The target is 5-formyltetrahydrofolate cyclo-ligase from Negativicoccus succinicivorans.

Target sequence: MPEMTAAQAQKKALRRPLLEQRHHFEPALVSRAICERITASAMFRDANVIFGYLAMPQEINIDPVLRAALAEGKTVAVPKLTATLGIMDAVELTSWDNLALNRWEIREPRDTAVIDPSEFDLVLAPGLAFTRNGARLGMGGGYYDRWLVHTNAKTLGICAEAFLVTQIPLTPNDVTVDAVVTETAWYTAR

Starting minibinder sequence: MTNAEKYLKEALAVVNDPEIKTDEELLDLTAEIFFKYGMPKNPDGGEALGEILGLLYERVQRSR

Predicted complex (target, then binder):
């Protein structure tokens, strides 16, 4: 087993109380307000190619943002896990009727084009927690950290205010985001 | 133990099993356990999945 760094151990310890807090949290209570802030933003208005996500049950549901993007003629992509462990593709979402469940019952578009990371203007990134200055605590799989290094897109962390924390220990492989949006505010990291 | 803890324990046994040789088999077995413990609907399912996928990634990197 590779040695766990001090930062990795600290992240694991931080996740424990956050997961307990999330157990009692309903993301639906804040999702509409977050989506409204996103769609009203310059970051969203100016983007033509957006990498979003199809929320798992405990994630903030951004489907309204993705629907608004499509209605405005923007290109939208969402994650699709590849056969290579730890690697995801951004695949175009063209229709809500053409989704399939992968082996983990995560929604993925069926038979759509892979969009190169360099083509994106905006990434809407999920996470368990964020700091106001753009540090992100993910679920531990590293998929976004590995994907985000290949894009120059602006990155927006999607977070409930209750899951903003003061500090997240980062390893060199962790990628930060440019801004964080919550139901109450917009926080610019850089 | 919670269902997420049961998933992690059993899935970790798959991650550490030297008799399992292919990425596809590792993914299929850990996914079967994921359903066995109801993780797709479990509030801790996303984090549990992330932890197992991270460990699988590290295993594959060690074998390259």
């Amino acid at each position: 087993m590779p040695e766990m760094t001090a930062a990795q151990a600290q992240k694991k310890a931080l996740r424990r109380p956050l997961l307990e807090q999330r157990h009692h949290f309903e993301p639906a209570l804040v999702s509409r307000a977050i989506c409204e802030r996103i769609t009203a933003s310059a970051m969203f208005r100016d983007a033509n190619v957006i990498f979003g996500y199809l929320a798992m049950p405990q994630e903030i549901n951004i489907d309204p943002v993705l629907r608004a993007a499509l209605a405005e003629g923007k290109t939208v992509a969402v994650p699709k896990l590849t056969a290579t462990l730890g690697i995801m593709d951004a695949v175009e979402l063209t229709s809500w009727d053409n989704l399939a469940l992968n082996r983990w019952e995560i929604r993925e578009p069926r038979d759509t084009a892979v969009i190169d990371p360099s083509e994106f203007d905006l990434v809407l990134a999920p996470g368990l927690a964020f700091t106001r200055n753009g540090a992100r605590l993910g679920m531990g799989g590293g998929y976004y950290d590995r994907w985000l290094v290949h894009t120059n897109a602006k990155t927006l962390g999607i977070c409930a205010e209750a899951f903003l924390v003061t500090q997240i220990p980062l390893t060199p492989n962790d990628v930060t985001v440019d801004a964080v949006v919550t139901e109450t505010a917009w926080y610019t990291a850089r | 133990m919670t269902n997420a803890e049961k998933y992690l324990k059993e899935a970790l046994a798959v991650v550490n099993d030297p008799e399992i040789k292919t990425d596809e088999e590792l993914l299929d077995l850990t996914a079967e356990i994921f359903f066995k413990y109801g993780m797709p609907k479990n509030p801790d399912g996303g984090e549990a999945l992330g932890e197992i996928l991270g460990l699988l990634y590290e295993r594959v990197q060690r074998s390259r």

Every structure and outcome here is a computed prediction, and none has been tested by experiment.

The starting design, our first template, has no reliably modelled position on the target, so Phe35 in its second helix has no contacts to report. We need a binder at least as good as the template. Is the F35R mutant expected to clear that bar?

Prediction: Yes, and by a wide margin, so it becomes the template. Arg35 hydrogen-bonds to the backbone of target Arg103 and rests against Glu105. A long, positive side chain probably suits this acidic neighbour better than an aromatic ring does.

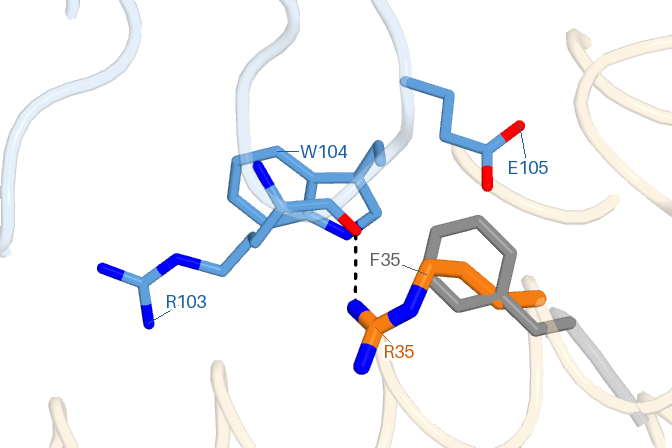
F35R beside target Arg103, Trp104 and Glu105, with the old side chain gray, the new one orange and target residues blue. The close-ups each come from a single predicted structure, whose polar contacts are dashed; the description keeps to bonds found in a majority of the models.

Binder Asp23, in helix 2, touches target Leu85 and hydrogen-bonds to its backbone, while Glu58 in helix 3 has no lasting contact. Is the mutant with D23M and E58S predicted to strengthen or weaken binding?

Prediction: To weaken it, and the template stays. Met23 still touches Leu85 but lacks the hydrogen bond. Binder Leu27 loses target Ala83 and Leu85, though binder Tyr57 gains Leu85. The missing bond is a plausible cause, but E58S may contribute.

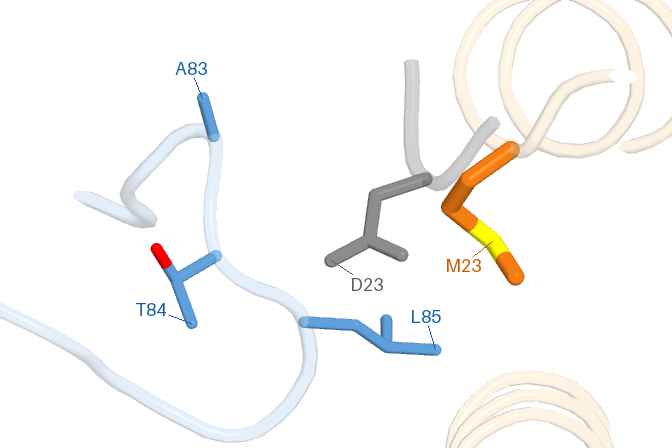
D23M with target Ala83, Thr84 and Leu85.

Binder Glu24, in helix 2, forms a salt bridge with target Arg103. Would E24D be predicted to mature affinity?

Prediction: No, modelled affinity stays flat, and we keep Glu24. Asp24 retains the bridge and adds a hydrogen bond from its own backbone to Arg103. The charge seems to matter more than the side chain's length.

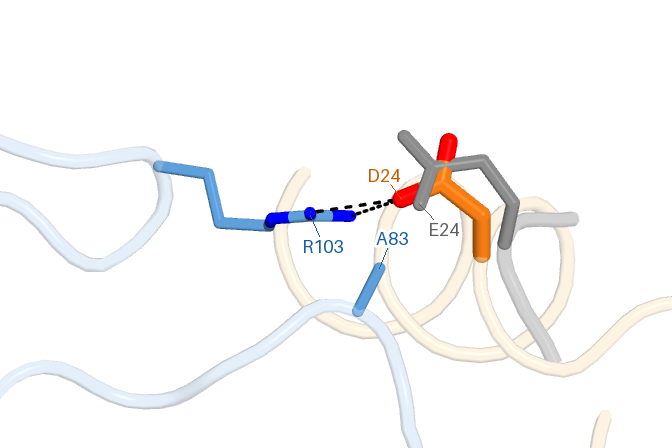
E24D with target Ala83 and Arg103.

Pro40, in the binder's loop between helices 2 and 3, lies against target Glu105. Can you tell whether P40S improves or worsens predicted binding?

Prediction: It improves it, and Ser40 joins the template. Serine keeps the contact and hydrogen-bonds to the Glu105 backbone, while target Arg103 trades packing with binder Leu27 for packing with Arg35. Proline cannot donate a hydrogen bond, which may explain serine's advantage.

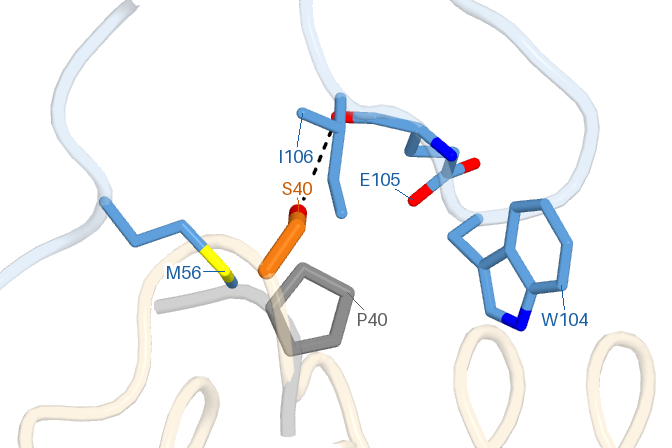
P40S with target Met56, Trp104, Glu105 and Ile106.

Binder Leu27, in helix 2, sits against target Ala83, Leu85 and Trp104, and binder Glu47, in helix 3, against target Leu19 and Met139. Do L27Q and E47I together hurt or help modelled binding?

Prediction: Neither, so the template is unchanged. Gln27 hydrogen-bonds to the Ala83 backbone and touches target Leu85, Arg103 and Trp104. Ile47 adds target Leu128 to its neighbours, while binder Arg35 stops packing against Arg103. Both substitutions may be harmless, or their effects may cancel.

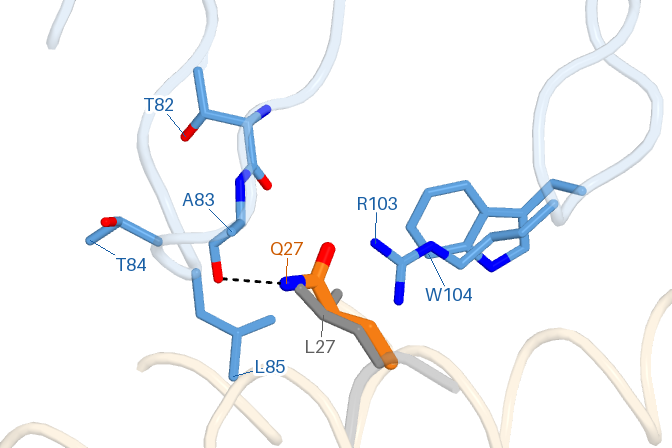
L27Q with target Ala83, Leu85, Arg103 and Trp104.

In the binder's third helix, Tyr57 contacts target Gly86 and Arg146, and Glu58 grazes target Gln8. Is a mutant with Y57F and E58L expected to be at least as good as the template?

Prediction: Yes, it matches the template without replacing it. Phe57 keeps both contacts, suggesting that the hydroxyl is dispensable. Leu58 reaches target Pro2, and binder Leu26 parts from target Leu85.

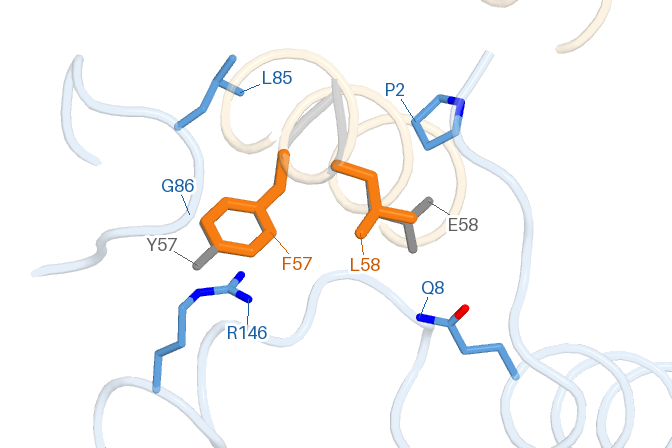
Y57F and E58L with target Pro2, Gln8, Gly86 and Arg146.

Binder Leu26, in helix 2, leans on target Leu85, and binder Glu47 on target Leu19 and Met139. Are L26Y and E47A predicted to strengthen or weaken binding?

Prediction: To strengthen it, and both are carried forward. Tyr26 keeps Leu85, and Ala47 keeps only Leu19. Binder Asp23 now meets target Thr84, and binder Asp44 meets target His23. The helices may settle more snugly, but we cannot credit either substitution alone.

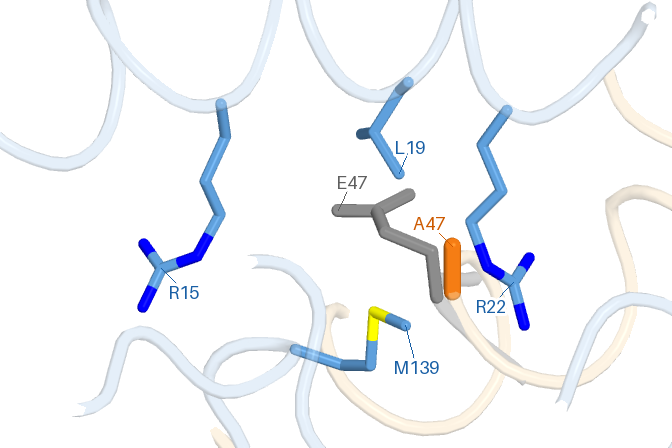
E47A with target Arg15, Leu19, Arg22 and Met139.

Back in the binder's loop, Lys41 brushes target Pro57, while Pro43 touches target His23 and Gln58 and hydrogen-bonds through its backbone to Arg22. Would K41E with P43K be expected to mature affinity?

Prediction: No, computed affinity is about the same, and neither is kept. Glu41 remains at the fringe of Pro57. Lys43 retains His23 and Gln58, and its hydrogen bond to the His23 backbone perhaps compensates for losing the one to Arg22.

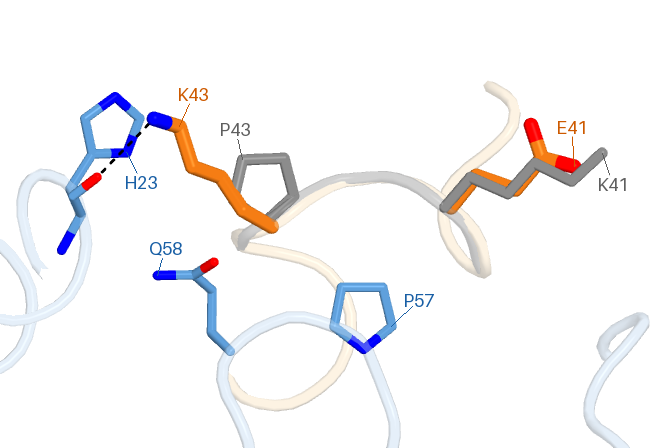
K41E and P43K with target His23, Pro57 and Gln58.

In helix 3 of the binder, Leu49 presses against target Trp104, and Glu51 only skims target Met139. Do L49G and E51I improve or worsen predicted binding?

Prediction: They worsen it, and the template stands. Gly49 loses Trp104, and Ile51 hardly reaches target Leu19 and Met139. Also gone are binder Glu24's salt bridge to Arg103 and the backbone hydrogen bond between binder Gly50 and target Gly141. Glycine probably leaves a gap and loosens the helix, though its effect is not separated from that of E51I.

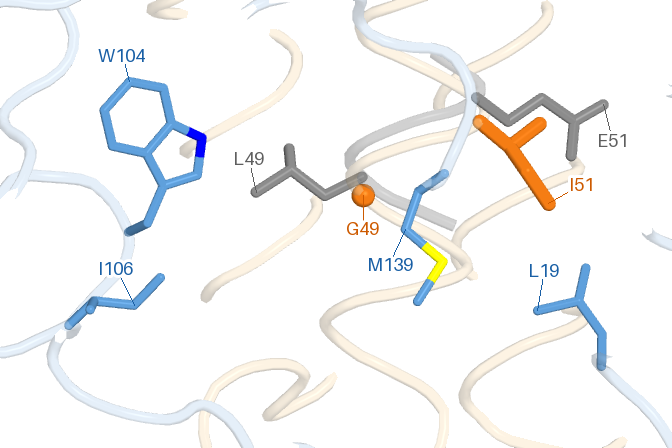
L49G and E51I with target Leu19, Trp104, Ile106 and Met139.

Binder Arg35 lies along target Arg103 and Glu105 and hydrogen-bonds to the Arg103 backbone. Would you say R35K hurts or helps modelled binding?

Prediction: Neither, and Arg35 stays. Lys35 touches only Glu105, so the hydrogen bond appears optional. What arginine and lysine share, and phenylalanine lacks, is a flexible, positively charged side chain, and that is probably what counts.

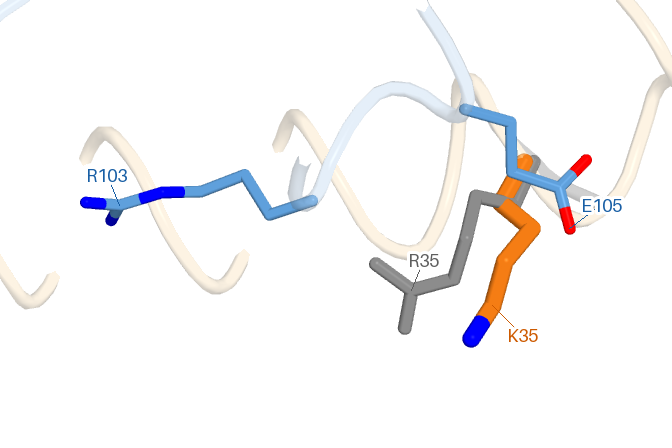
R35K with target Arg103 and Glu105.

Next door in helix 2, binder Phe34 rests on target Trp104. Is the F34M mutant expected to equal or beat the template?

Prediction: No, it falls short and is set aside. Met34 still touches Trp104, while target Leu85 loses binder Tyr26 and gains Tyr57. A rigid aromatic ring may fit the tryptophan better than flexible methionine does.

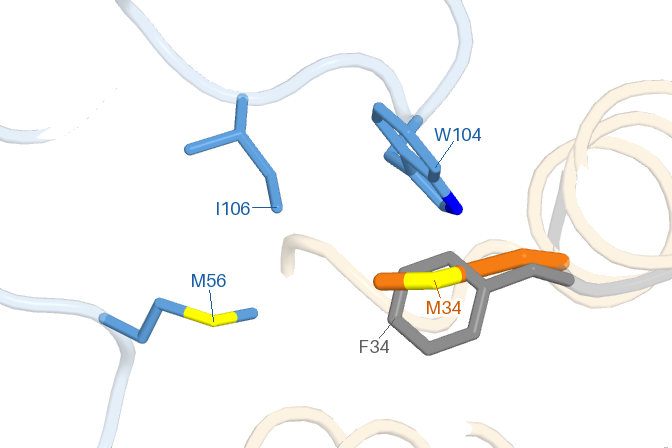
F34M with target Met56, Trp104 and Ile106.

One helical turn earlier, binder Ala31 contacts target Arg103 and Trp104. Is A31K predicted to strengthen or weaken binding?

Prediction: To weaken it greatly, so Ala31 remains. Lys31 has the same neighbours, and target Glu105 even gains a salt bridge with binder Arg35 and a hydrogen bond with Ser40. However, binder Asp23, Tyr26 and Leu27 lose target Thr84, Leu85 and Ala83, respectively. A long, positive side chain beside Arg103 likely pushes that end of the helix away.

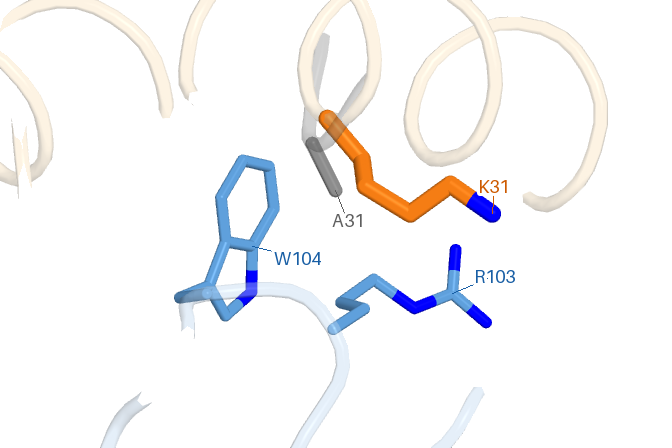
A31K with target Arg103 and Trp104.

Binder Asn16, in helix 1, makes no persistent contact, while Leu56, in helix 3, meets target Leu85. Would N16L with L56Y count as affinity-maturing in the model?

Prediction: No, the pair erodes predicted affinity and is dropped. Tyr56 touches Leu85, as binder Tyr57 now does, but binder Leu27 and Val60 both lose it. The ring may crowd out these neighbours, although N16L could also play a part.

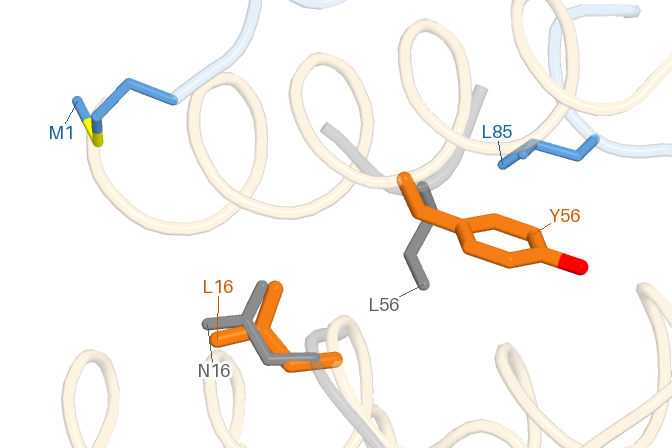
L56Y and N16L with target Met1 and Leu85.

Again binder Leu56 starts against target Leu85, and Arg64, at the binder's tail, has no settled partner on the target. Do L56F and R64E improve or worsen computed binding?

Prediction: They worsen it, and we keep the template. Phe56 and Tyr57 touch Leu85, and binder Phe34 gains target Met56, but Leu27 and Val60 again lose Leu85. Neither mutant isolates position 56, yet the shared losses suggest that an aromatic ring fits poorly there.

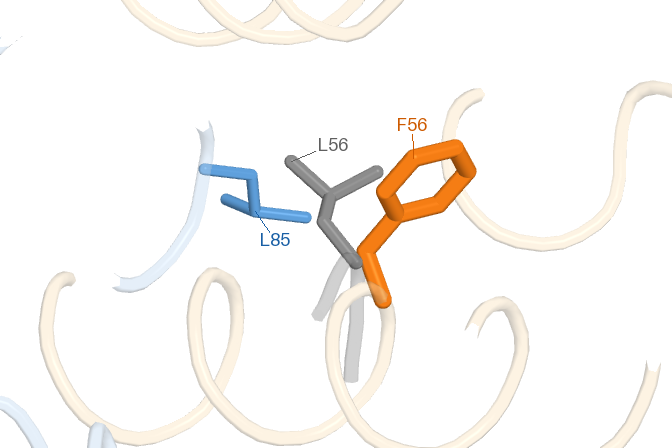
L56F with target Leu85.

The binder's loop residue Pro43 engages target Arg22, His23 and Gln58, and Arg62, in helix 3, touches target Pro2. Do P43N and R62L hurt or help predicted binding?

Prediction: They hurt, and neither is adopted. Leu62 keeps Pro2, but Asn43 holds only Gln58. Binder Ser40 loses its hydrogen bond to the Glu105 backbone, and binder Asp23 and Tyr26 lose target Thr84 and Leu85, respectively. The loop may have shifted, though R62L could share the blame, and the Lys43 mutant suggests that proline itself is not required.

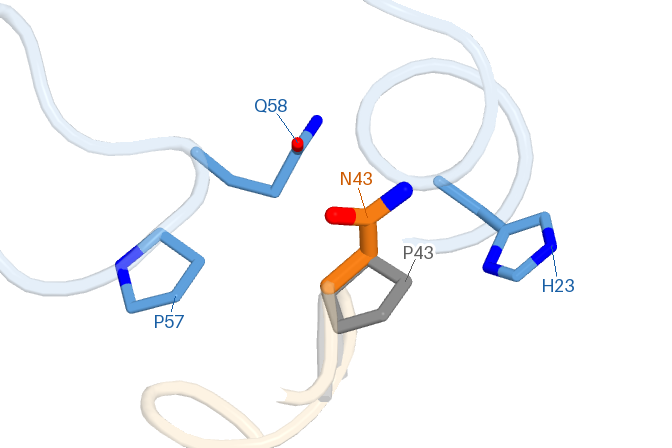
P43N with target His23, Pro57 and Gln58.

The best design overall carries L26Y, F35R, P40S and E47A. It ranks far above the start in predicted binding, and its interface is modelled with confidence.

Final sequence: MTNAEKYLKEALAVVNDPEIKTDEEYLDLTAEIFRKYGMSKNPDGGAALGEILGLLYERVQRSR

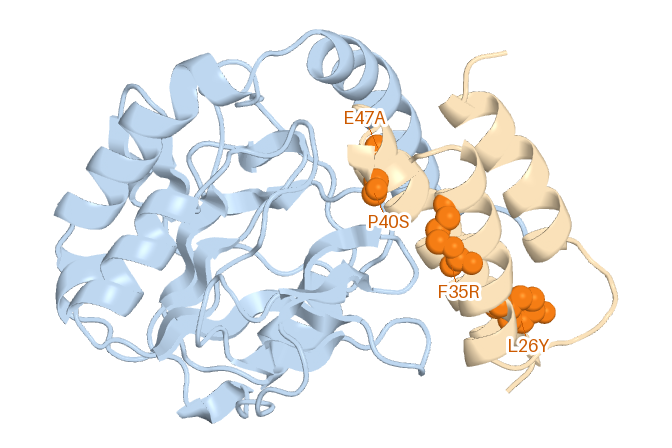
The final complex, with the target pale blue, the binder pale orange and the side chains that differ from the start as orange spheres.

So what does this target want? The predictions favor hydrophobic packing around its Trp104, supplied by binder Leu27, Ala31, Phe34 and Leu49, and around its Leu85, supplied by binder Tyr26, Leu27, Leu56 and Val60. Position 31 does best small, 34 aromatic, and 49 and 56 apparently as leucine. Tyrosine at 26 and alanine at 47 are favored as a pair.

Around that core, they favor an acid at 24 for target Arg103, arginine or lysine at 35 beside target Glu105, and residues at 23 and 40 that hydrogen-bond to the target's backbone. Contact between binder position 43 and target His23 looks worth preserving, as does the backbone bond from binder Gly50 to target Gly141. Above all, the predictions argue against lysine at 31 and phenylalanine at 35. They also disfavor methionine at 34 and, from paired substitutions only, methionine at 23, asparagine at 43, glycine at 49 and aromatic rings at 56.